# Substitutions in a minibinder against Mycenaceae ribonuclease H

The target was ribonuclease H from Mycenaceae.

Target sequence: MPYKLDVWTDGACRGNGKPGAVAGAGAWFSRPMQGSTRWSRQLAQYPVPTNQRAELAGVVLALELAVQRREQLDFDPFFILTIHTDSRYAIGCLRDWIEKWKYNGWYNARGLPVANRDLIEEASDMMDGIKNGGRVDSVWVRREQNVEADRLANEACDKAEQDLRESPDSDSDW

Starting binder sequence: MLLDDLDPEDVDVLKDMADFYVEDPNNEDGKKLLSIVDKIEDTTDPEEKKKLVAEFEKLFEKVEKEREKR

The predicted pose of the binder on its target:
């Protein structure tokens, strides 16, 4: 019996690409993952976050949780992950364009480095791991069909903004 | 893909998307997608920019649909 998992992902960014931008990733699962269907995570402030980085980070968050779940299953069942996103960019990166980029060394037609390579490679590596004895499907959904993931991404942005206001004397690296 | 506002990183993403199709011998619309992105970068009128973004999205959907048929 295959193990089936559906996840809805989204990203949110405030200040998109400018110094001081904050971003959040959201993932909403069809069943509880470690006791919750609702997951969110702030993006790091460096590289400076953008809307498109946040979208990819939502997929990365979902993949991390899916990999962790698969590693805990007995008998290694055939694992089917379906990722729902309203980002055609994220789907394009991970389904359609990545094989060309791997072949050409991650440069676009103008000879410039492909944007967001770090997140795209991270997601692709996890997807390849799942495809070894499983399947990963990507499904585009309308924004109106992705409200829960959007809310989670924005909750991470809210927390990031709150953390910045409440941290005037941040600790040293300990 | 939704493009509410443009910034330097969003434009670079649009260029990467368009550049994928520039070298496709079966699809002449890649250069057209790039042309639209260049106009988006140069336009200061918000309504014209919004129109150009919609034009890019429409053409991109056409290009993707045609690729899936091949």
């Amino acid at each position: 019996m295959p193990y089936k998992l559906d996840v809805w992902t989204d990203g949110a960014c405030r200040g998109n690409g400018k110094p001081g931008a904050v971003a959040g990733a959201g993932a909403w699962f069809s069943r509880p993952m470690q006791g919750s269907t609702r997951w969110s995570r702030q993006l790091a402030q460096y590289p400076v976050p953008t809307n498109q980085r946040a979208e990819l980070a939502g997929v990365v968050l979902a993949l991390e949780l899916a990999v962790q779940r698969r590693e805990q299953l007995d008998f290694d069942p055939f694992f089917i992950l379906t990722i729902h996103t309203d980002s055609r960019y994220a789907i394009g990166c991970l389904r359609d364009w990545i094989e060309k980029w791997k072949y050409n060394g991650w440069y676009n037609a103008r000879g410039l480095p492909v944007a967001n390579r770090d997140l795209i490679e991270e997601a692709s590596d996890m997807m390849d791991g799942i495809k070894n004895g499983g399947r990963v499907d990507s499904v585009w959904v309308r924004r109106e069909q992705n409200v829960e993931a959007d809310r989670l991404a924005n909750e991470a942005c809210d927390k990031a903004e709150q953390d910045l206001r409440e941290s005037p004397d941040s600790d040293s690296d300990w | 893909m939704l493009l509410d506002d443009l910034d330097p990183e969003d434009v670079d993403v649009l260029k990467d998307m368009a550049d994928f199709y520039v070298e496709d011998p079966n699809n002449e619309d890649g250069k057209k997608l790039l042309s639209i992105v260049d106009k988006i970068e140069d336009t200061t009128d918000p309504e014209e920019k919004k129109k150009l973004v919609a034009e890019f999205e429409k053409l991109f959907e056409k290009v993707e649909k045609e690729r899936e048929k091949r």

Nothing was measured in the laboratory; all structures were predicted, and each effect was judged from the computed interface.

## 1. M1D and V13W

Binder substitutions M1D, at the N-terminus, and V13W, in helix 1, were predicted to diminish binding. Neither this variant nor the starting design docked reliably, so contacts offered no explanation. The starting design remained the incumbent.

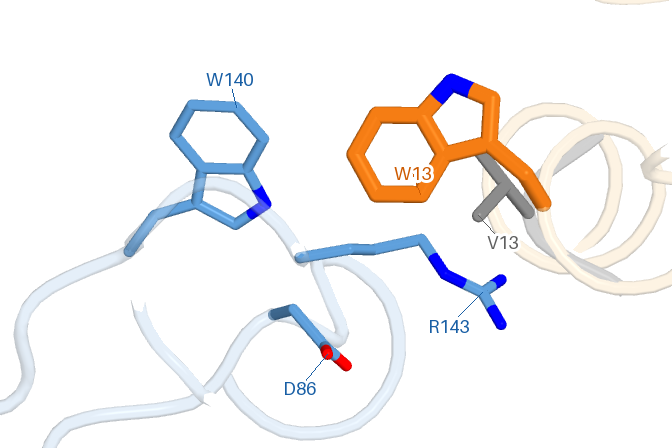
V13W near target D86, W140 and R143, with the old binder overlaid on the new pose (old side chain gray, new orange, target residues blue). In every panel, a dashed line is a polar contact in that particular model; the text follows the consensus of the predictions, so the two can differ.

## 2. E23I and R67N

With E23I in helix 1 and R67N in helix 3, the design ranked lower. Two charges were removed, but the binder's placement was too uncertain to interpret their loss.

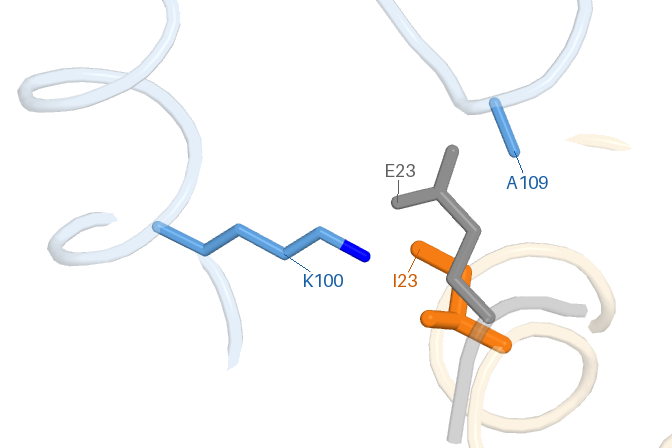
E23I with target K100 and A109.

## 3. E9K and F20L

The predicted effect of E9K and F20L, both in helix 1, was negative. The pair reversed a charge and removed an aromatic ring, and no dependable pose emerged.

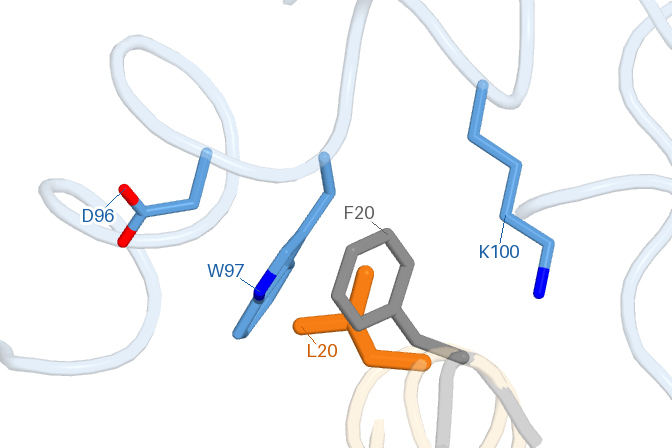
F20L with target D96, W97 and K100.

## 4. D7Q and F20W

Combining D7Q in the N-terminal loop with F20W left the ranking essentially unchanged. Position 20 stayed aromatic, but the docking remained uncertain and the incumbent was kept.

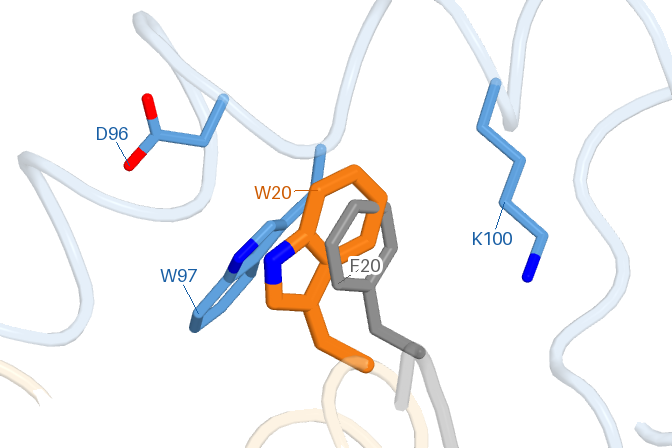
F20W with target D96, W97 and K100.

## 5. E23D and E61D

E23D in helix 1 and E61D in helix 3 made no appreciable difference to predicted binding. Both shortened an acidic side chain without settling the pose, and neither was retained.

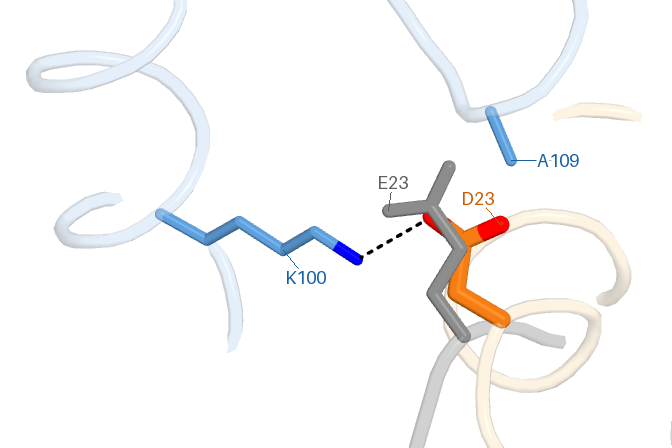
E23D with target K100 and A109.

## 6. E9N and D16R

Predicted affinity decreased with E9N and D16R. These made helix 1 less acidic, but there were still no trustworthy contacts to account for the decline.

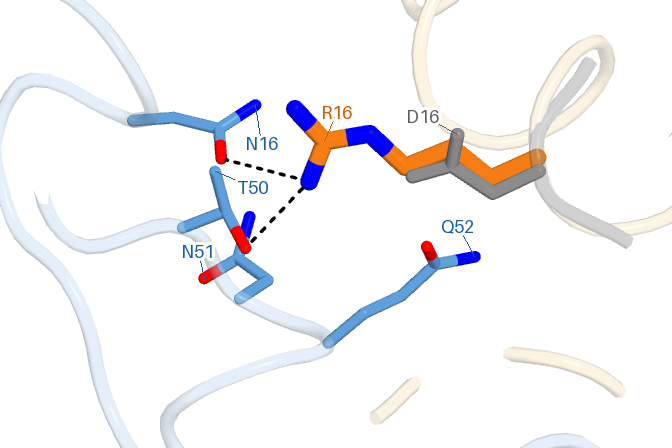
D16R near target N16, T50, N51 and Q52, with the old binder overlaid on the new pose.

## 7. L34I and E64R

L34I in helix 2 and E64R in helix 3 together ranked lower. Without a reliable pose, the cost of neither the altered branching nor the charge reversal could be traced.

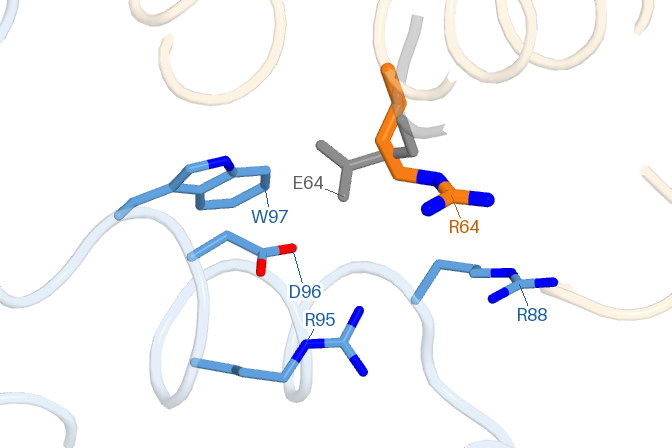
E64R with target R88, R95, D96 and W97.

## 8. D7A and E9Q

With D7A and E9Q, the modelled interface improved greatly. The binder now adopted a credible pose, with its loop residue A7 against target N16 and T50. Q9, in helix 1, hydrogen-bonded to the target's G17 backbone and rested on G17 and T50.

Neutral side chains may have suited these loops because they are easier to bury than carboxylates, and glutamine can donate a hydrogen bond where glutamate cannot. Their separate contributions were unresolved. This variant became the incumbent.

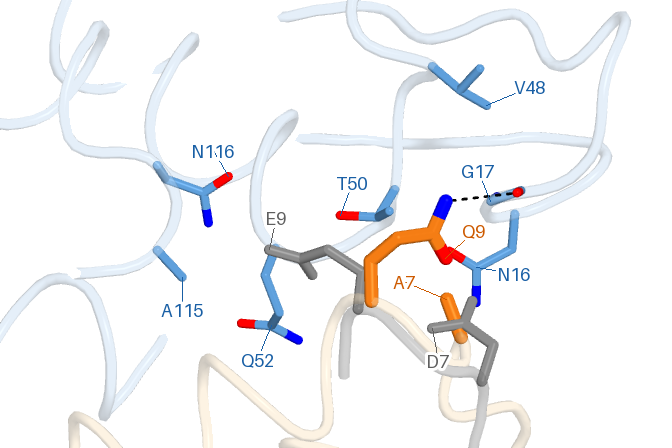
D7A and E9Q with target N16, G17, T50 and Q52.

## 9. Y21A and E61F

Y21A in helix 1 and E61F in helix 3 were predicted to diminish binding. Y21 had only grazed target W97, and alanine made no persistent contact. F61 still lay against target R88 but could not keep the salt bridge that E61 had formed. Binder F60 also left R88, while L2 reached it. Losing the charge pair or the tyrosine ring could have been responsible, and both substitutions were discarded.

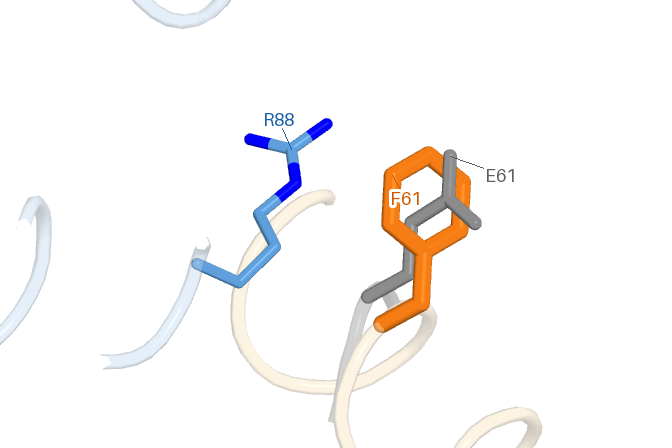
E61F with target R88.

## 10. K15F and R67Y

Predicted affinity increased with K15F in helix 1 and R67Y in helix 3. K15 had held a positive charge close to target R110, whereas F15 packed against R110 and N108, presumably relieving repulsion. Y67 traded the arginine's salt bridge to target D96 for packing against that residue.

Elsewhere, binder D10 gained a hydrogen bond to target N16, and binder E41 and E64 formed salt bridges with R110 and R95, respectively. A7 and Q9 lost some packing. Both substitutions were carried forward, although neither could be credited alone.

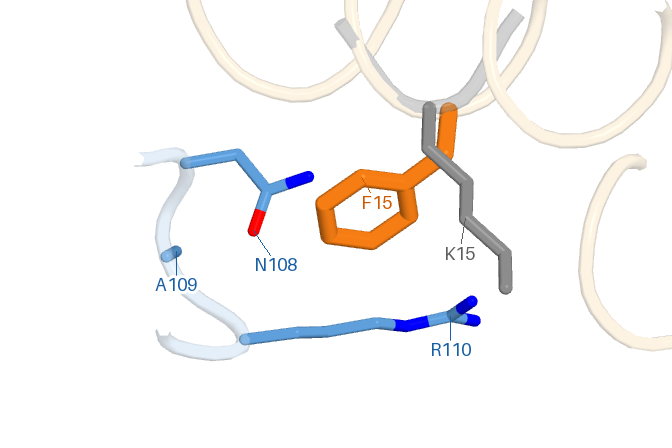
K15F with target N108, A109 and R110.

## 11. L3F and V22A

The predicted effect of L3F in the N-terminal loop and V22A in helix 1 was positive. L3 had made no lasting contact, but the larger F3 reached target Q52, which binder V13 no longer touched. Position 22 stayed clear of the target as either residue. Binder Q9 regained its packing on G17, and D19 paired with target K100.

The added ring may have anchored the loop, though an indirect effect of A22 could not be excluded. Both entered the incumbent.

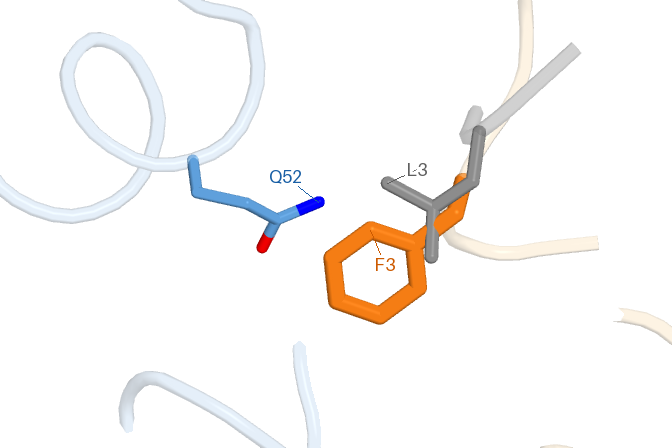
L3F with target Q52.

## 12. D4K and A7E

The loop substitutions D4K and A7E left predicted affinity about level. Either residue at position 4 only brushed target N16 and N51. A7 had been back against target N16, whereas E7 lay on G17 and K18 and formed a salt bridge with K18. An acid could thus be accommodated here, but the new charge pair brought no net gain, and the incumbent stood.

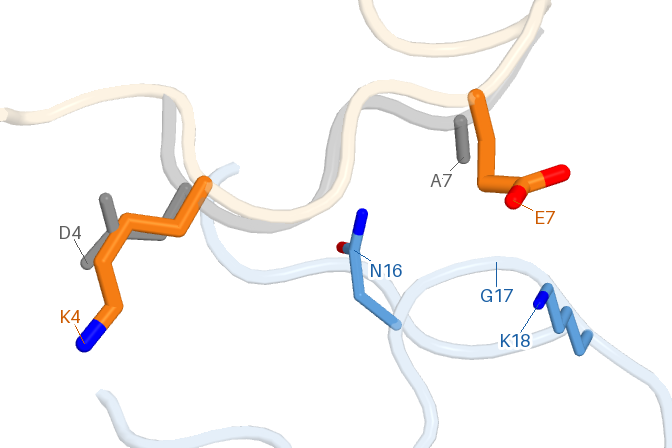
A7E and D4K with target N16, G17 and K18.

## 13. A7H and F20L

The modelled interface deteriorated sharply with A7H and F20L. H7 contacted target G17 instead of N16 and hydrogen-bonded to its backbone, while binder Q9 lost both its bond and its packing there. F20 had spanned target D96, W97 and K100, but L20 touched only W97. Displacement of Q9 and the smaller footprint at position 20 were both plausible causes, and the pair was rejected.

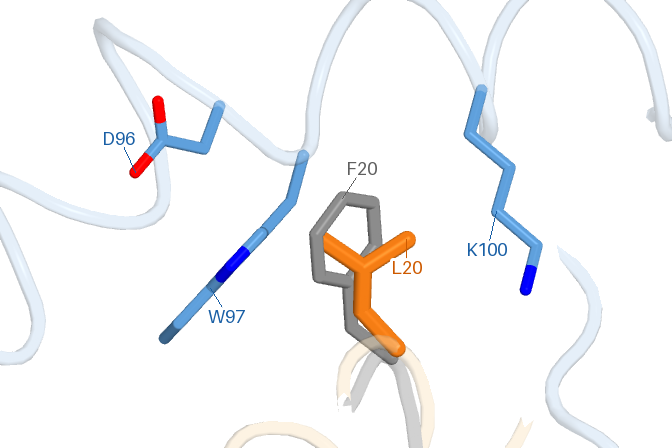
F20L with target D96, W97 and K100.

## 14. M17R and F20L

M17R and F20L, both in helix 1, ranked far lower. M17 had nestled against target Y89 and W97, whereas R17 kept only W97, perhaps because a charge suited this aromatic patch poorly. L20 lost target D96 but touched W97, K100 and W101, with a backbone hydrogen bond to K100. Binder F3 and Q9 lost packing, and the D19 salt bridge broke.

All three variants containing F20L had ranked lower, suggesting a preference for the ring, although leucine was never tested alone.

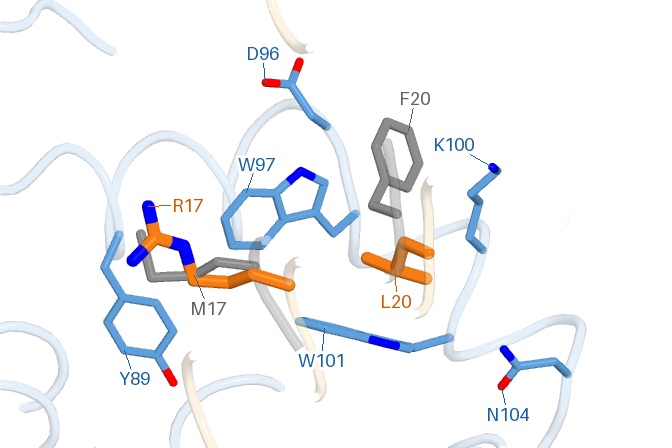
F20L and M17R with target Y89, D96, W97, K100 and W101.

## 15. A7D and V13I

Predicted binding weakened with A7D and V13I. The restored aspartate contacted target G17 rather than N16, and I13 added target Q52 to the Y89 contact made by valine. Binder Q9 again lost its hydrogen bond and packing at G17, which may have outweighed the extra contact. The incumbent was unchanged.

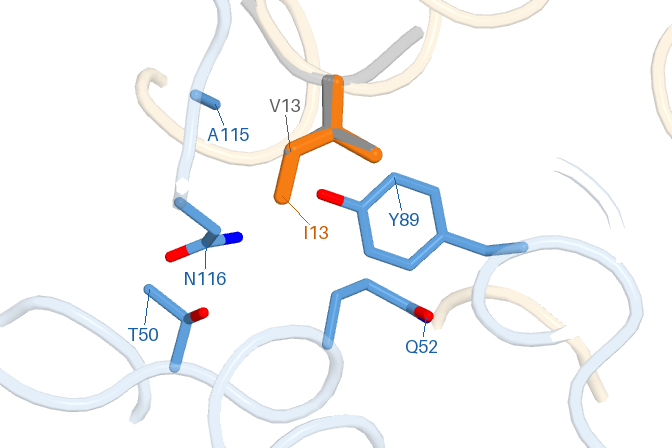
V13I with target T50, Q52 and Y89.

## 16. D10I and E41G

For D10I in helix 1 and E41G in helix 2, the predicted effect was negative. D10 had hydrogen-bonded to target N16, whereas I10 merely skimmed Q52. G41 gave up the salt bridge to target R110, and glycine may also have loosened the helix. Binder P8 and V13 gained contacts, but Q9 left target T50 and F20 left K100. The two lost polar interactions offered a likely explanation, and neither substitution was kept.

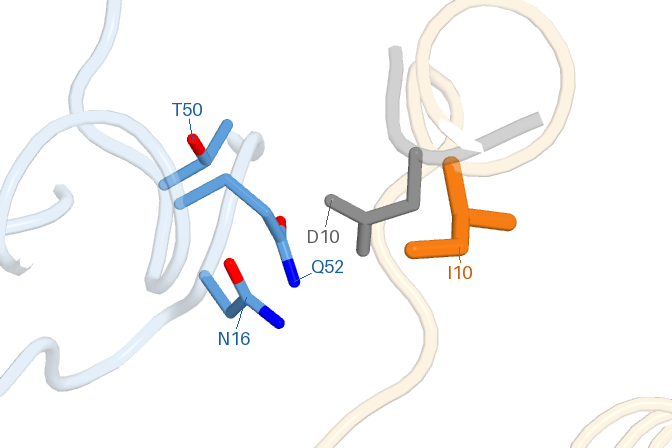
D10I with target N16, T50 and Q52.

## 17. A7G and D10Y

A7G and D10Y were predicted to diminish binding severely. G7 lacked the methyl group that had touched target N16, and Y10 packed on Q52 instead of hydrogen-bonding to N16. Binder V13 reached Q52, but Q9 disengaged from G17. Much of the hold on this target loop was therefore lost, probably explaining the decline.

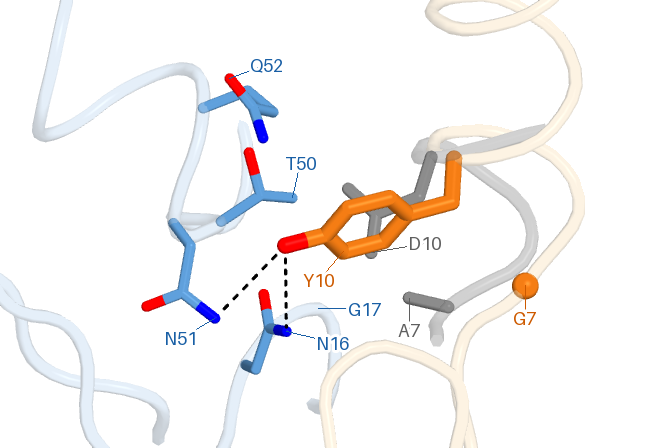
D10Y and A7G with target N16, G17 and Q52.

## Final design and target preferences

The best design came from step 11 and carried L3F, D7A, E9Q, K15F, V22A and R67Y. It ranked far above the start, with a confidently predicted interface.

Final binder sequence: MLFDDLAPQDVDVLFDMADFYAEDPNNEDGKKLLSIVDKIEDTTDPEEKKKLVAEFEKLFEKVEKEYEKR

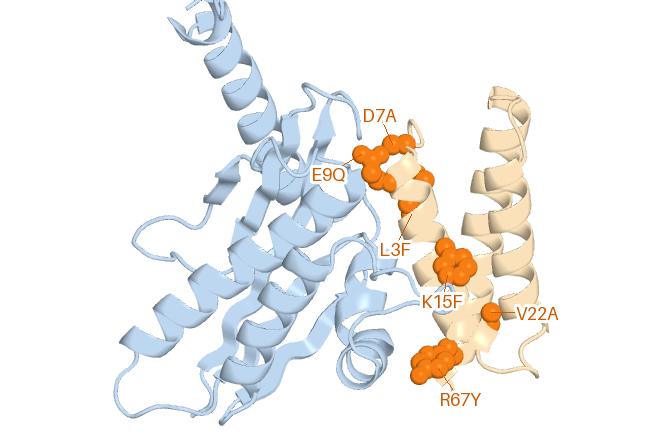
The final complex, with the target pale blue, the binder pale orange and side chains differing from the start as orange spheres.

At the target's N16–G17 loop and nearby T50 and Q52, the predictions favored a binder with small A7, hydrogen-bonding Q9 and D10, and aromatic F3. Against target Y89 and W97, the preferred design placed hydrophobic V13, M17, F20 and Y21. At the target's N108–R110 loop, it used an uncharged ring, F15, and hydrogen bonds from D16 and D19.

Binder acids met the surrounding basic residues: D19 and E23 at target K100, D38 and E41 at R110, and E61, E64 and E68 at R88 and R95. Binder F60 packed on target R88 and W97, and Y67 on D96.

The predictions argued against a positive charge at binder position 15 or 17, leucine at 20, loss of the acids at 10, 41 or 61, and changes that broke the hydrogen bond from Q9 to target G17. Because substitutions were always paired, these remained inferences about individual positions.